Substitutions in a nanobody against a Prunus IST1-like protein

The surface this nanobody covers on the Prunus IST1-like protein is mostly helical, with a hydrophobic patch bordered by acidic and basic side chains. The starting design met it with CDR2, CDR3 and part of its framework. All structures and outcomes here came from computation, and none from experiment.

Target sequence: MKLFGIGFNSSKCKETVETVVVKARFLQKKKQDEVAKLKSDIASRLRAGEDPIAGPAHVLIKRVIREQNVSVAYEFIEAFCDLVVDRLSTIKEVRECPENLKEGISSLVFAAKKCSHEIPELVTLRNIFRKKYGKAFVSAATNIRPNCGVDTTMIKKLADTNPQGDEKMKIVQEIADKYGIHGSWVEIAGNNCNALVKV

Starting nanobody: QVQLVESGGGLVQAGGSLRLSCAASGITISDQSLAWYRQDPGKQRALVARILSDGNTIYDDSVKGRFTISRDNAKNTVHLQMNSLKPEDTAVYYCNARDYSRDPDYWGQGTQVTVSS

In silico complex, binder last:
Amino acid sequence: MKLFGIGFNSSKCKETVETVVVKARFLQKKKQDEVAKLKSDIASRLRAGEDPIAGPAHVLIKRVIREQNVSVAYEFIEAFCDLVVDRLSTIKEVRECPENLKEGISSLVFAAKKCSHEIPELVTLRNIFRKKYGKAFVSAATNIRPNCGVDTTMIKKLADTNPQGDEKMKIVQEIADKYGIHGSWVEIAGNNCNALVKV
Amino acid sequence: QVQLVESGGGLVQAGGSLRLSCAASGITISDQSLAWYRQDPGKQRALVARILSDGNTIYDDSVKGRFTISRDNAKNTVHLQMNSLKPEDTAVYYCNARDYSRDPDYWGQGTQVTVSS
């Protein structure tokens, strides 16, 4: 019978977490720069009178939302990494996952599934937690099983779903306000018109 | 130059409340990641609460339901409302701003919170 928690390497965990944080910060900067360029392009199109939903800008608006969501997910990853580092001695000393760290640890395990192509060290971190807490713990978080503890906002930010119409219109209004573009764009009655009312 | 100045610390009885404030200058906080950390003597700073650039919040579990982090973009300040204070909350509290276009993070000088039994 294996004794869980024996041989937890807190130094390796700390090093891995620190590398995840460095990469997440770099990627956030990169994504924020990309979003700024996309918003500037969208603003130029709105100023020229292009319909943001029926026209070519619609694709750019969806990209902004997706890039912003991923950037926020990296902020979650950083914050959960901070919480793990703050509690490394507790993780080492206690056999079971502390209830007050379950959200953070489970969320980092889930993040390995979605973000490992950009941050491979998330897989290393997941393997550290698999050795500490077992396969069932890691499988529950990876597959978002009931009561897995993964942060629901982070799940939504990393989901591969089409943005809702109200999300798109919020981005359009935000860009219009920021760049001084007159008018409000409103999606009428779901998708029945696919047209905007200029106010 | 960026400055973060904490205020609102002090002595309070257990069960009481304090509101910490952090005034930022030289940086606009509206789309930054902002946090409060605490430091106990001889220990590293530990995260208490963080408000993400989009307004989502993360709390250390020991303060969930008792503390609330918020930002006021008009005043360029971040706050920590600390309710139901316990003696274990006694620490120096630091304001932190994370600007992803810059490295390293910005830190305040700290404000003492002391909770008496």

Residues are numbered sequentially along each chain, not by an antibody scheme. Every substitution was in the nanobody, and contact partners belong to the target unless marked otherwise. Each variant was built on and compared with the reference, the best design up to that point.

1. The first variant changed arginine 98 to tyrosine in CDR3. The arginine had formed a salt bridge with the target's Glu78 while lying against the like-charged Arg25. The substitution hurt predicted binding severely. Tyrosine still touched Arg25, but the bridge disappeared, as did the contact of the binder's Tyr100 with Glu75. The bridge was probably worth more than any relief from repulsion.

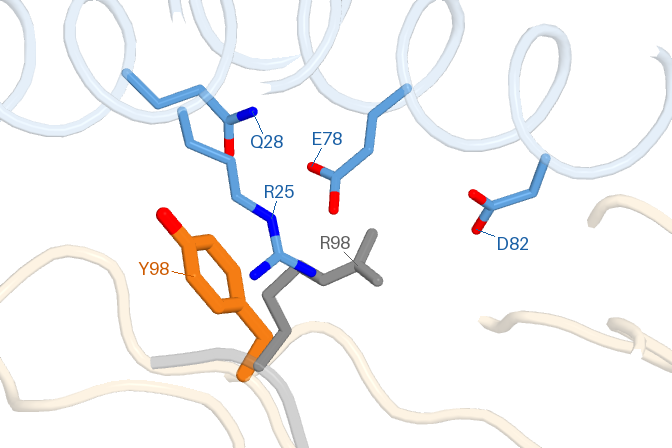
Arginine 98 (old side chain, gray) to tyrosine (new, orange), with the target's Arg25, Glu78 and Asp82 in blue. The close-ups each come from a single predicted structure, whose polar contacts are dashed; the text counts only contacts that most of the models share.

2. In CDR2, leucine 52 to glutamine was paired with aspartate 54 to arginine. The leucine had rested on the target's Glu75 and Phe76, and the aspartate had touched Val72 and formed a salt bridge with Lys157. The pair was computed to be highly unfavorable. The nanobody took a different pose, with its Gln52 meeting Ala79 and hydrogen-bonding to Asp82, and its Arg54 bridging to Glu75. These contacts apparently could not replace the original fit.

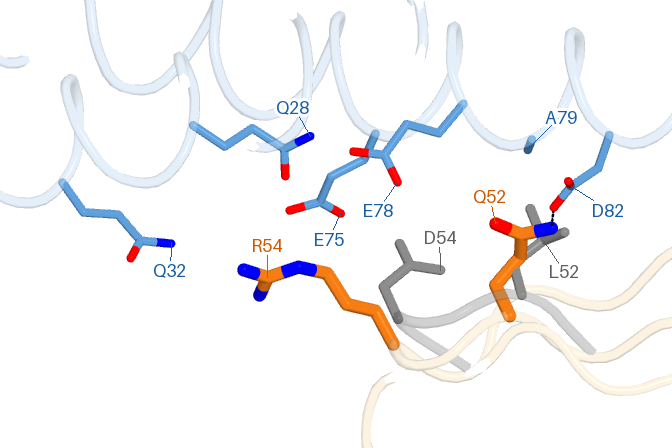
Leucine 52 to glutamine and aspartate 54 to arginine, superimposed, with the target's Glu75, Ala79 and Asp82.

3. Serine 53 to threonine came with aspartate 54 to serine. The original serine had hydrogen-bonded to the target's Glu75 through both backbone and side chain, and the aspartate had paired with Lys157. The changes left a much weaker predicted binder, with no reliable pose. Removing the charge may have mattered, though the two effects were not separated.

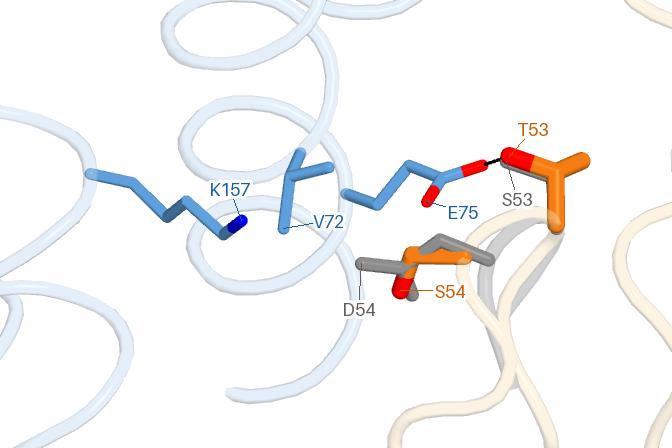
Serine 53 to threonine and aspartate 54 to serine, with the target's Val72, Glu75 and Lys157.

4. Binding was evaluated for tyrosine 100 to aspartate in CDR3. The tyrosine had lain against the target's Arg25, Gln28, Gln32 and Glu75, with hydrogen bonds to Gln28 and Glu78. Predicted binding fell steeply. Aspartate only grazed Lys29, and was probably too short to span the surface that the ring had covered.

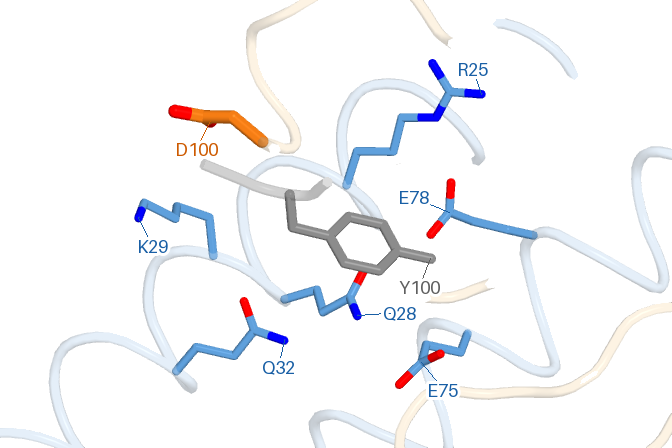
Tyrosine 100 to aspartate, with the target's Arg25, Gln28, Lys29 and Glu75.

5. Next came isoleucine 58 to lysine, at a CDR2 position nestled against the target's Phe76, Ala79 and Phe80. This was strongly unfavorable in the model, and the complex could not be placed with confidence. Burying a charge in that hydrophobic patch was the likely cost.

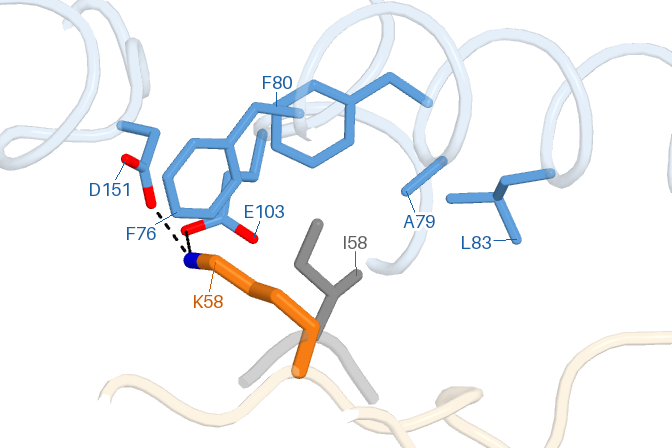
Isoleucine 58 to lysine, with the target's Phe76, Ala79 and Phe80.

6. Serine 33 to glycine altered a CDR1 residue that had only brushed the target's Glu75. It left the nanobody a stronger predicted binder and became the reference. Glycine made the same marginal contact, so the contacts did not explain the gain.

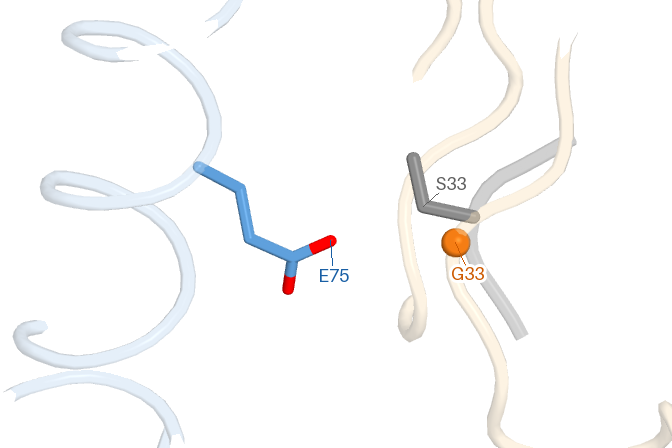
Serine 33 to glycine, with the target's Glu75.

7. Aspartate 103 to leucine was evaluated in CDR3, where the aspartate had made faint contact with the target's Arg25. It hurt computed binding badly. Leucine settled against Arg25, so the added contact gave no clear account of the loss.

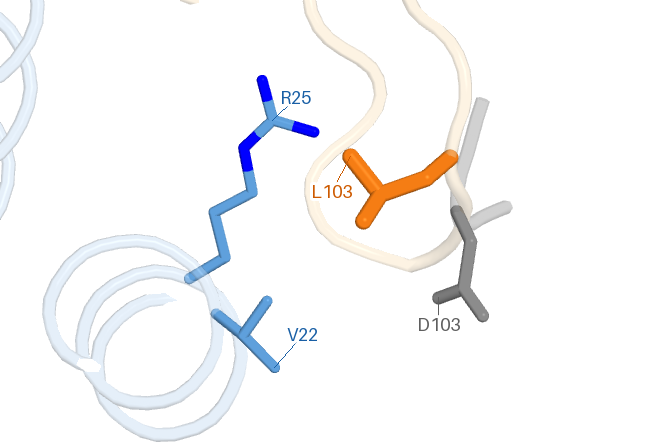
Aspartate 103 to leucine, with the target's Val22 and Arg25.

8. Leucine 52 to tyrosine was combined with tyrosine 100 to leucine. In this reference, the former position touched the target's Glu75 and Phe76, and the latter Gln28 and Gln32. The predicted effect was very unfavorable, and no dependable pose emerged. Crowding at 52 or lost coverage at 100 could have been responsible.

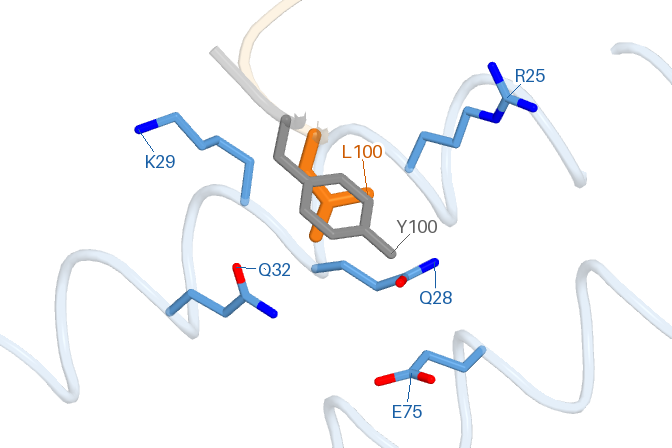
Tyrosine 100 to leucine, with the target's Arg25, Gln28 and Gln32.

9. Aspartate 54 to alanine accompanied tyrosine 100 to aspartate, replacing the partners of the target's Val72 and Lys157 and of its Gln28 and Gln32. The result was a far weaker modelled binder of uncertain pose. The change at 100 had been damaging alone in variant 4, so little could be concluded about the alanine.

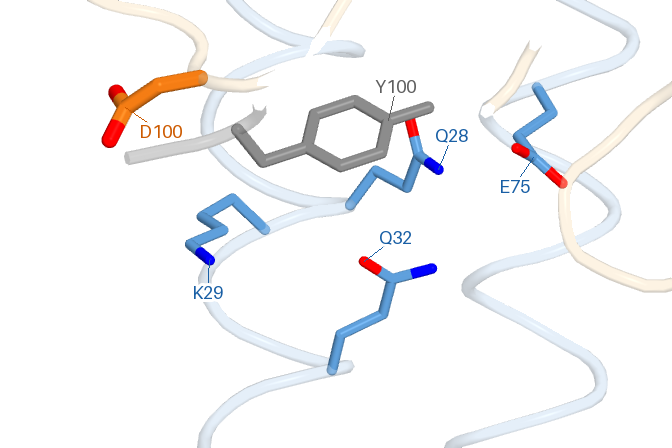
Tyrosine 100 to aspartate, with the target's Gln28, Lys29 and Gln32.

10. Leucine 52 to alanine and isoleucine 58 to valine shortened two side chains that flanked the target's Phe76. Together they hurt predicted binding. Valine kept the contacts with Phe76, Ala79 and Phe80, but alanine scarcely reached Val72, Glu75 and Phe76. The binder's Asn56 gained contact with Thr153, while its Leu47 lost a backbone hydrogen bond to Asp86. Looser packing was a plausible cause.

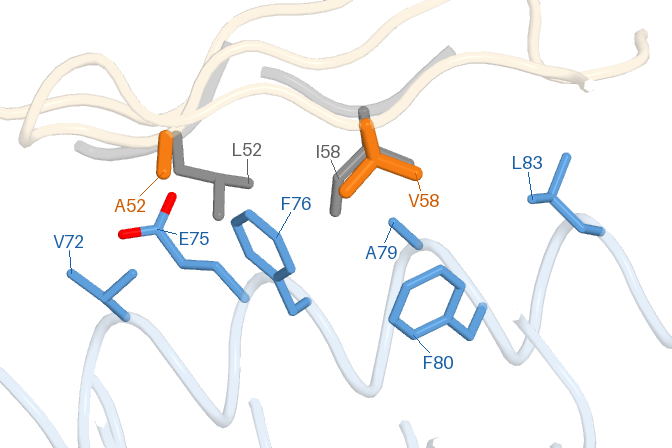
Leucine 52 to alanine and isoleucine 58 to valine, with the target's Glu75, Phe76, Ala79 and Phe80.

11. Serine 53 to threonine was then tried alone, at the position hydrogen-bonded to the target's Glu75. It was predicted to be unfavorable. Threonine kept both hydrogen bonds and added packing against Glu75, which left the decline unexplained.

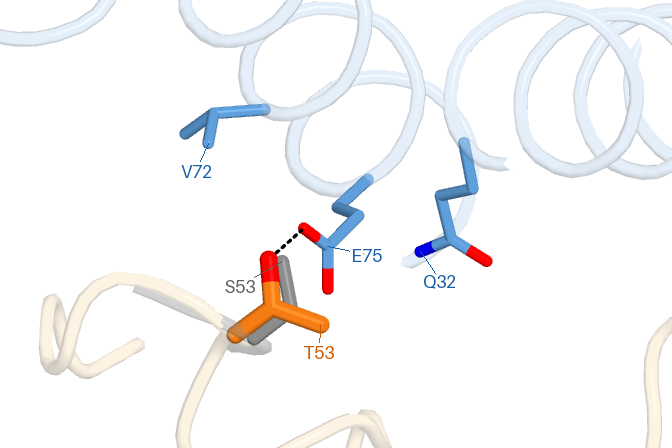
Serine 53 to threonine, with the target's Val72 and Glu75.

12. Arginine 98 to valine replaced the residue that lay against the target's Arg25 and bridged to Glu78. It left a much weaker predicted binder, for which no trustworthy pose was found. Valine offered neither the reach nor the charge that this site seemed to need.

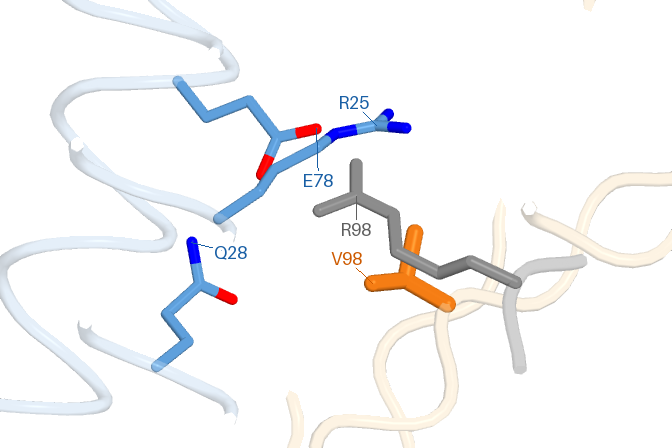
Arginine 98 to valine, with the target's Arg25, Gln28 and Glu78.

13. Serine 53 to threonine was evaluated with asparagine 56 to serine, at CDR2 positions that met the target's Glu75 and Phe76, respectively. The pair helped predicted binding, and both entered the reference. Threonine behaved as in variant 11, and serine still touched Phe76. Since threonine alone had been unfavorable on the same reference, the change at 56 made the difference, perhaps by giving the loop room. Whether it needed the threonine was untested.

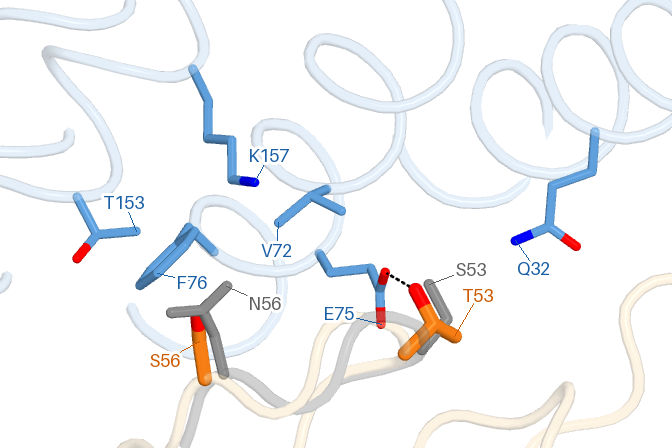
Serine 53 to threonine and asparagine 56 to serine, with the target's Glu75, Phe76 and Thr153.

14. Arginine 98 to isoleucine came with aspartate 105 to glutamate. These CDR3 residues had formed salt bridges with the target's Glu78 and Arg25, respectively. The computed effect was sharply unfavorable. Glutamate kept its bridge and packed against Arg25, but isoleucine hardly reached Arg25 or Glu78, and the binder's Tyr100 lost Gln32. Losing the arginine was the likelier cause, given variants 1 and 12.

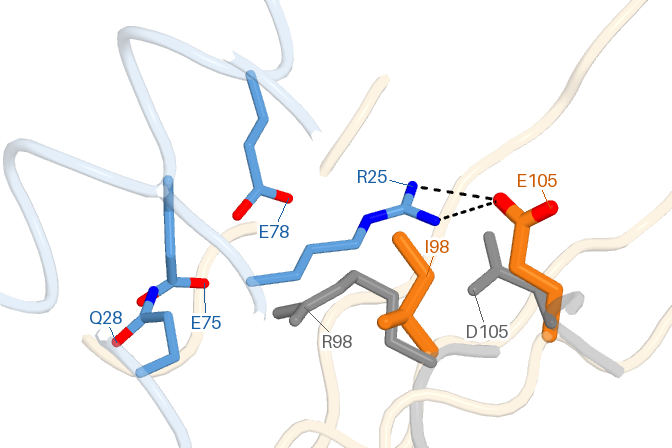
Arginine 98 to isoleucine and aspartate 105 to glutamate, with the target's Arg25 and Glu78.

15. Serine 56 to tryptophan and arginine 98 to phenylalanine put aromatic rings at positions that had touched the target's Phe76 and its Arg25 and Glu78. They left a far weaker predicted binder with no credible pose. Removing the arginine may have been enough, so the effect of tryptophan remained unknown.

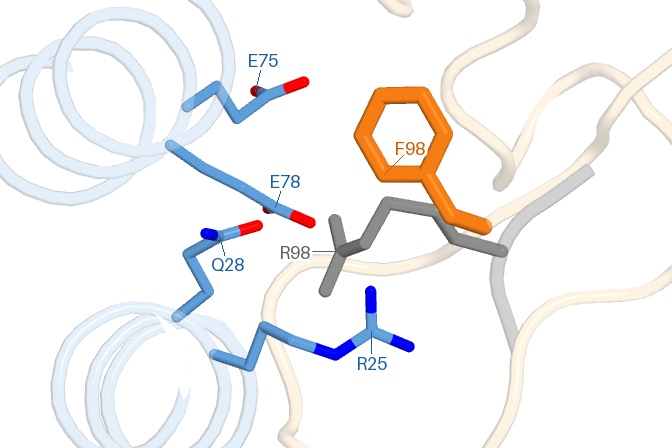
Arginine 98 to phenylalanine, superimposed, with the target's Arg25, Gln28 and Glu78.

16. Tyrosine 59 to glycine was evaluated with arginine 98 to threonine. The CDR2 tyrosine had just skimmed the target's Leu83, while the arginine had held Glu78. Predicted binding suffered greatly. Glycine stayed marginally in touch with Leu83, and threonine only grazed Arg25 and Glu78. The missing salt bridge was again the probable cause, though glycine might also have loosened the backbone.

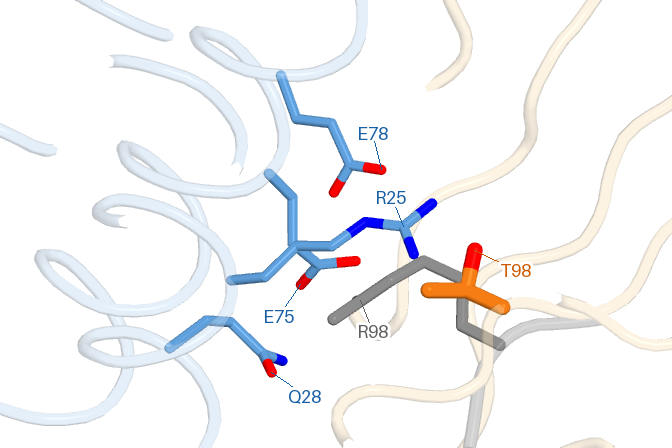
Arginine 98 to threonine, with the target's Arg25 and Glu78.

17. Tyrosine 59 to arginine changed only the residue at the edge of the target's Leu83. It was unfavorable in the prediction. Arginine found no lasting partner on the target. So little contact was lost that the tyrosine may instead have been supporting the nanobody's own structure.

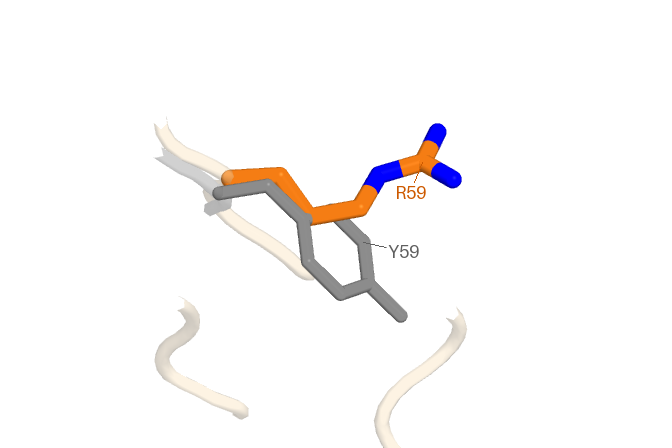
Tyrosine 59 to arginine, with no target residue near enough to be drawn.

18. Aspartate 103 to leucine was tried on the current reference, where the aspartate still only brushed the target's Arg25. It left a stronger predicted binder and was kept. Leucine lay against Arg25 as in variant 7, but now other contacts shifted too. The binder's Arg98 added a salt bridge with Asp82, its Tyr100 met Arg25, and its Ser101 met Lys29. In the framework, Tyr37 and Leu47 released the target's Asp82, and Leu47 lost its hydrogen bond to Asp86. The substitutions at 53 and 56, the only differences from variant 7, may have let CDR3 settle in a new way.

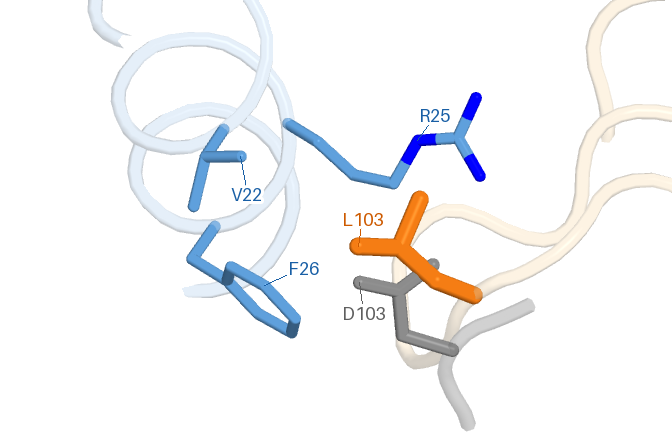
Aspartate 103 to leucine, with the target's Val22, Arg25 and Phe26.

The best design carried serine 33 to glycine, serine 53 to threonine, asparagine 56 to serine and aspartate 103 to leucine. It was predicted to bind far better than the starting nanobody, with a confidently modelled interface.

Final nanobody: QVQLVESGGGLVQAGGSLRLSCAASGITISDQGLAWYRQDPGKQRALVARILTDGSTIYDDSVKGRFTISRDNAKNTVHLQMNSLKPEDTAVYYCNARDYSRLPDYWGQGTQVTVSS

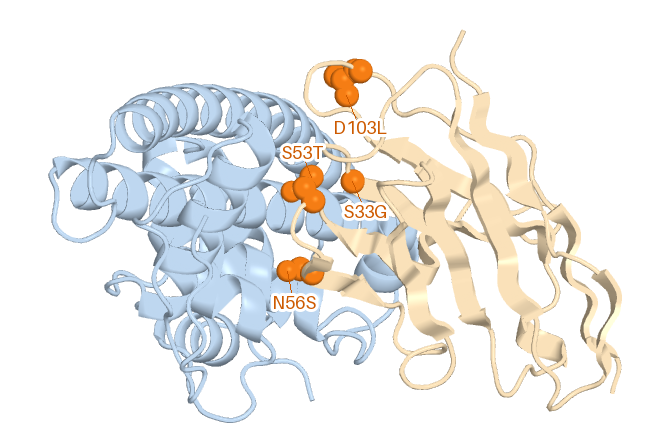
The final complex, with the target in pale blue, the nanobody in pale orange and the substituted side chains as orange spheres.

On this target, the predictions favored full-sized aliphatic side chains at binder positions 52 and 58, covering the target's Phe76 and Phe80. Around them, they favored a hydroxyl at 53 for Glu75, aspartate at 54 for Lys157 and, alongside threonine 53, a small serine at 56. In CDR3 they favored arginine at 98 for the target's Glu78 and Asp82, tyrosine at 100 across Arg25, Gln28 and Glu75, and an acid at 105 for Arg25. The framework's Leu47 and Asp60 met the target's Leu83 and Arg87, but were never varied.

The predictions argued against a charge in the hydrophobic patch, shortening 52 and 58 together, and replacing the binder's Tyr59, Arg98 or Tyr100 with any of the residues tried. They favored glycine at 33 for no evident reason, and leucine at 103 only after CDR2 had changed, so a substitution rejected on one reference could be worth testing on another.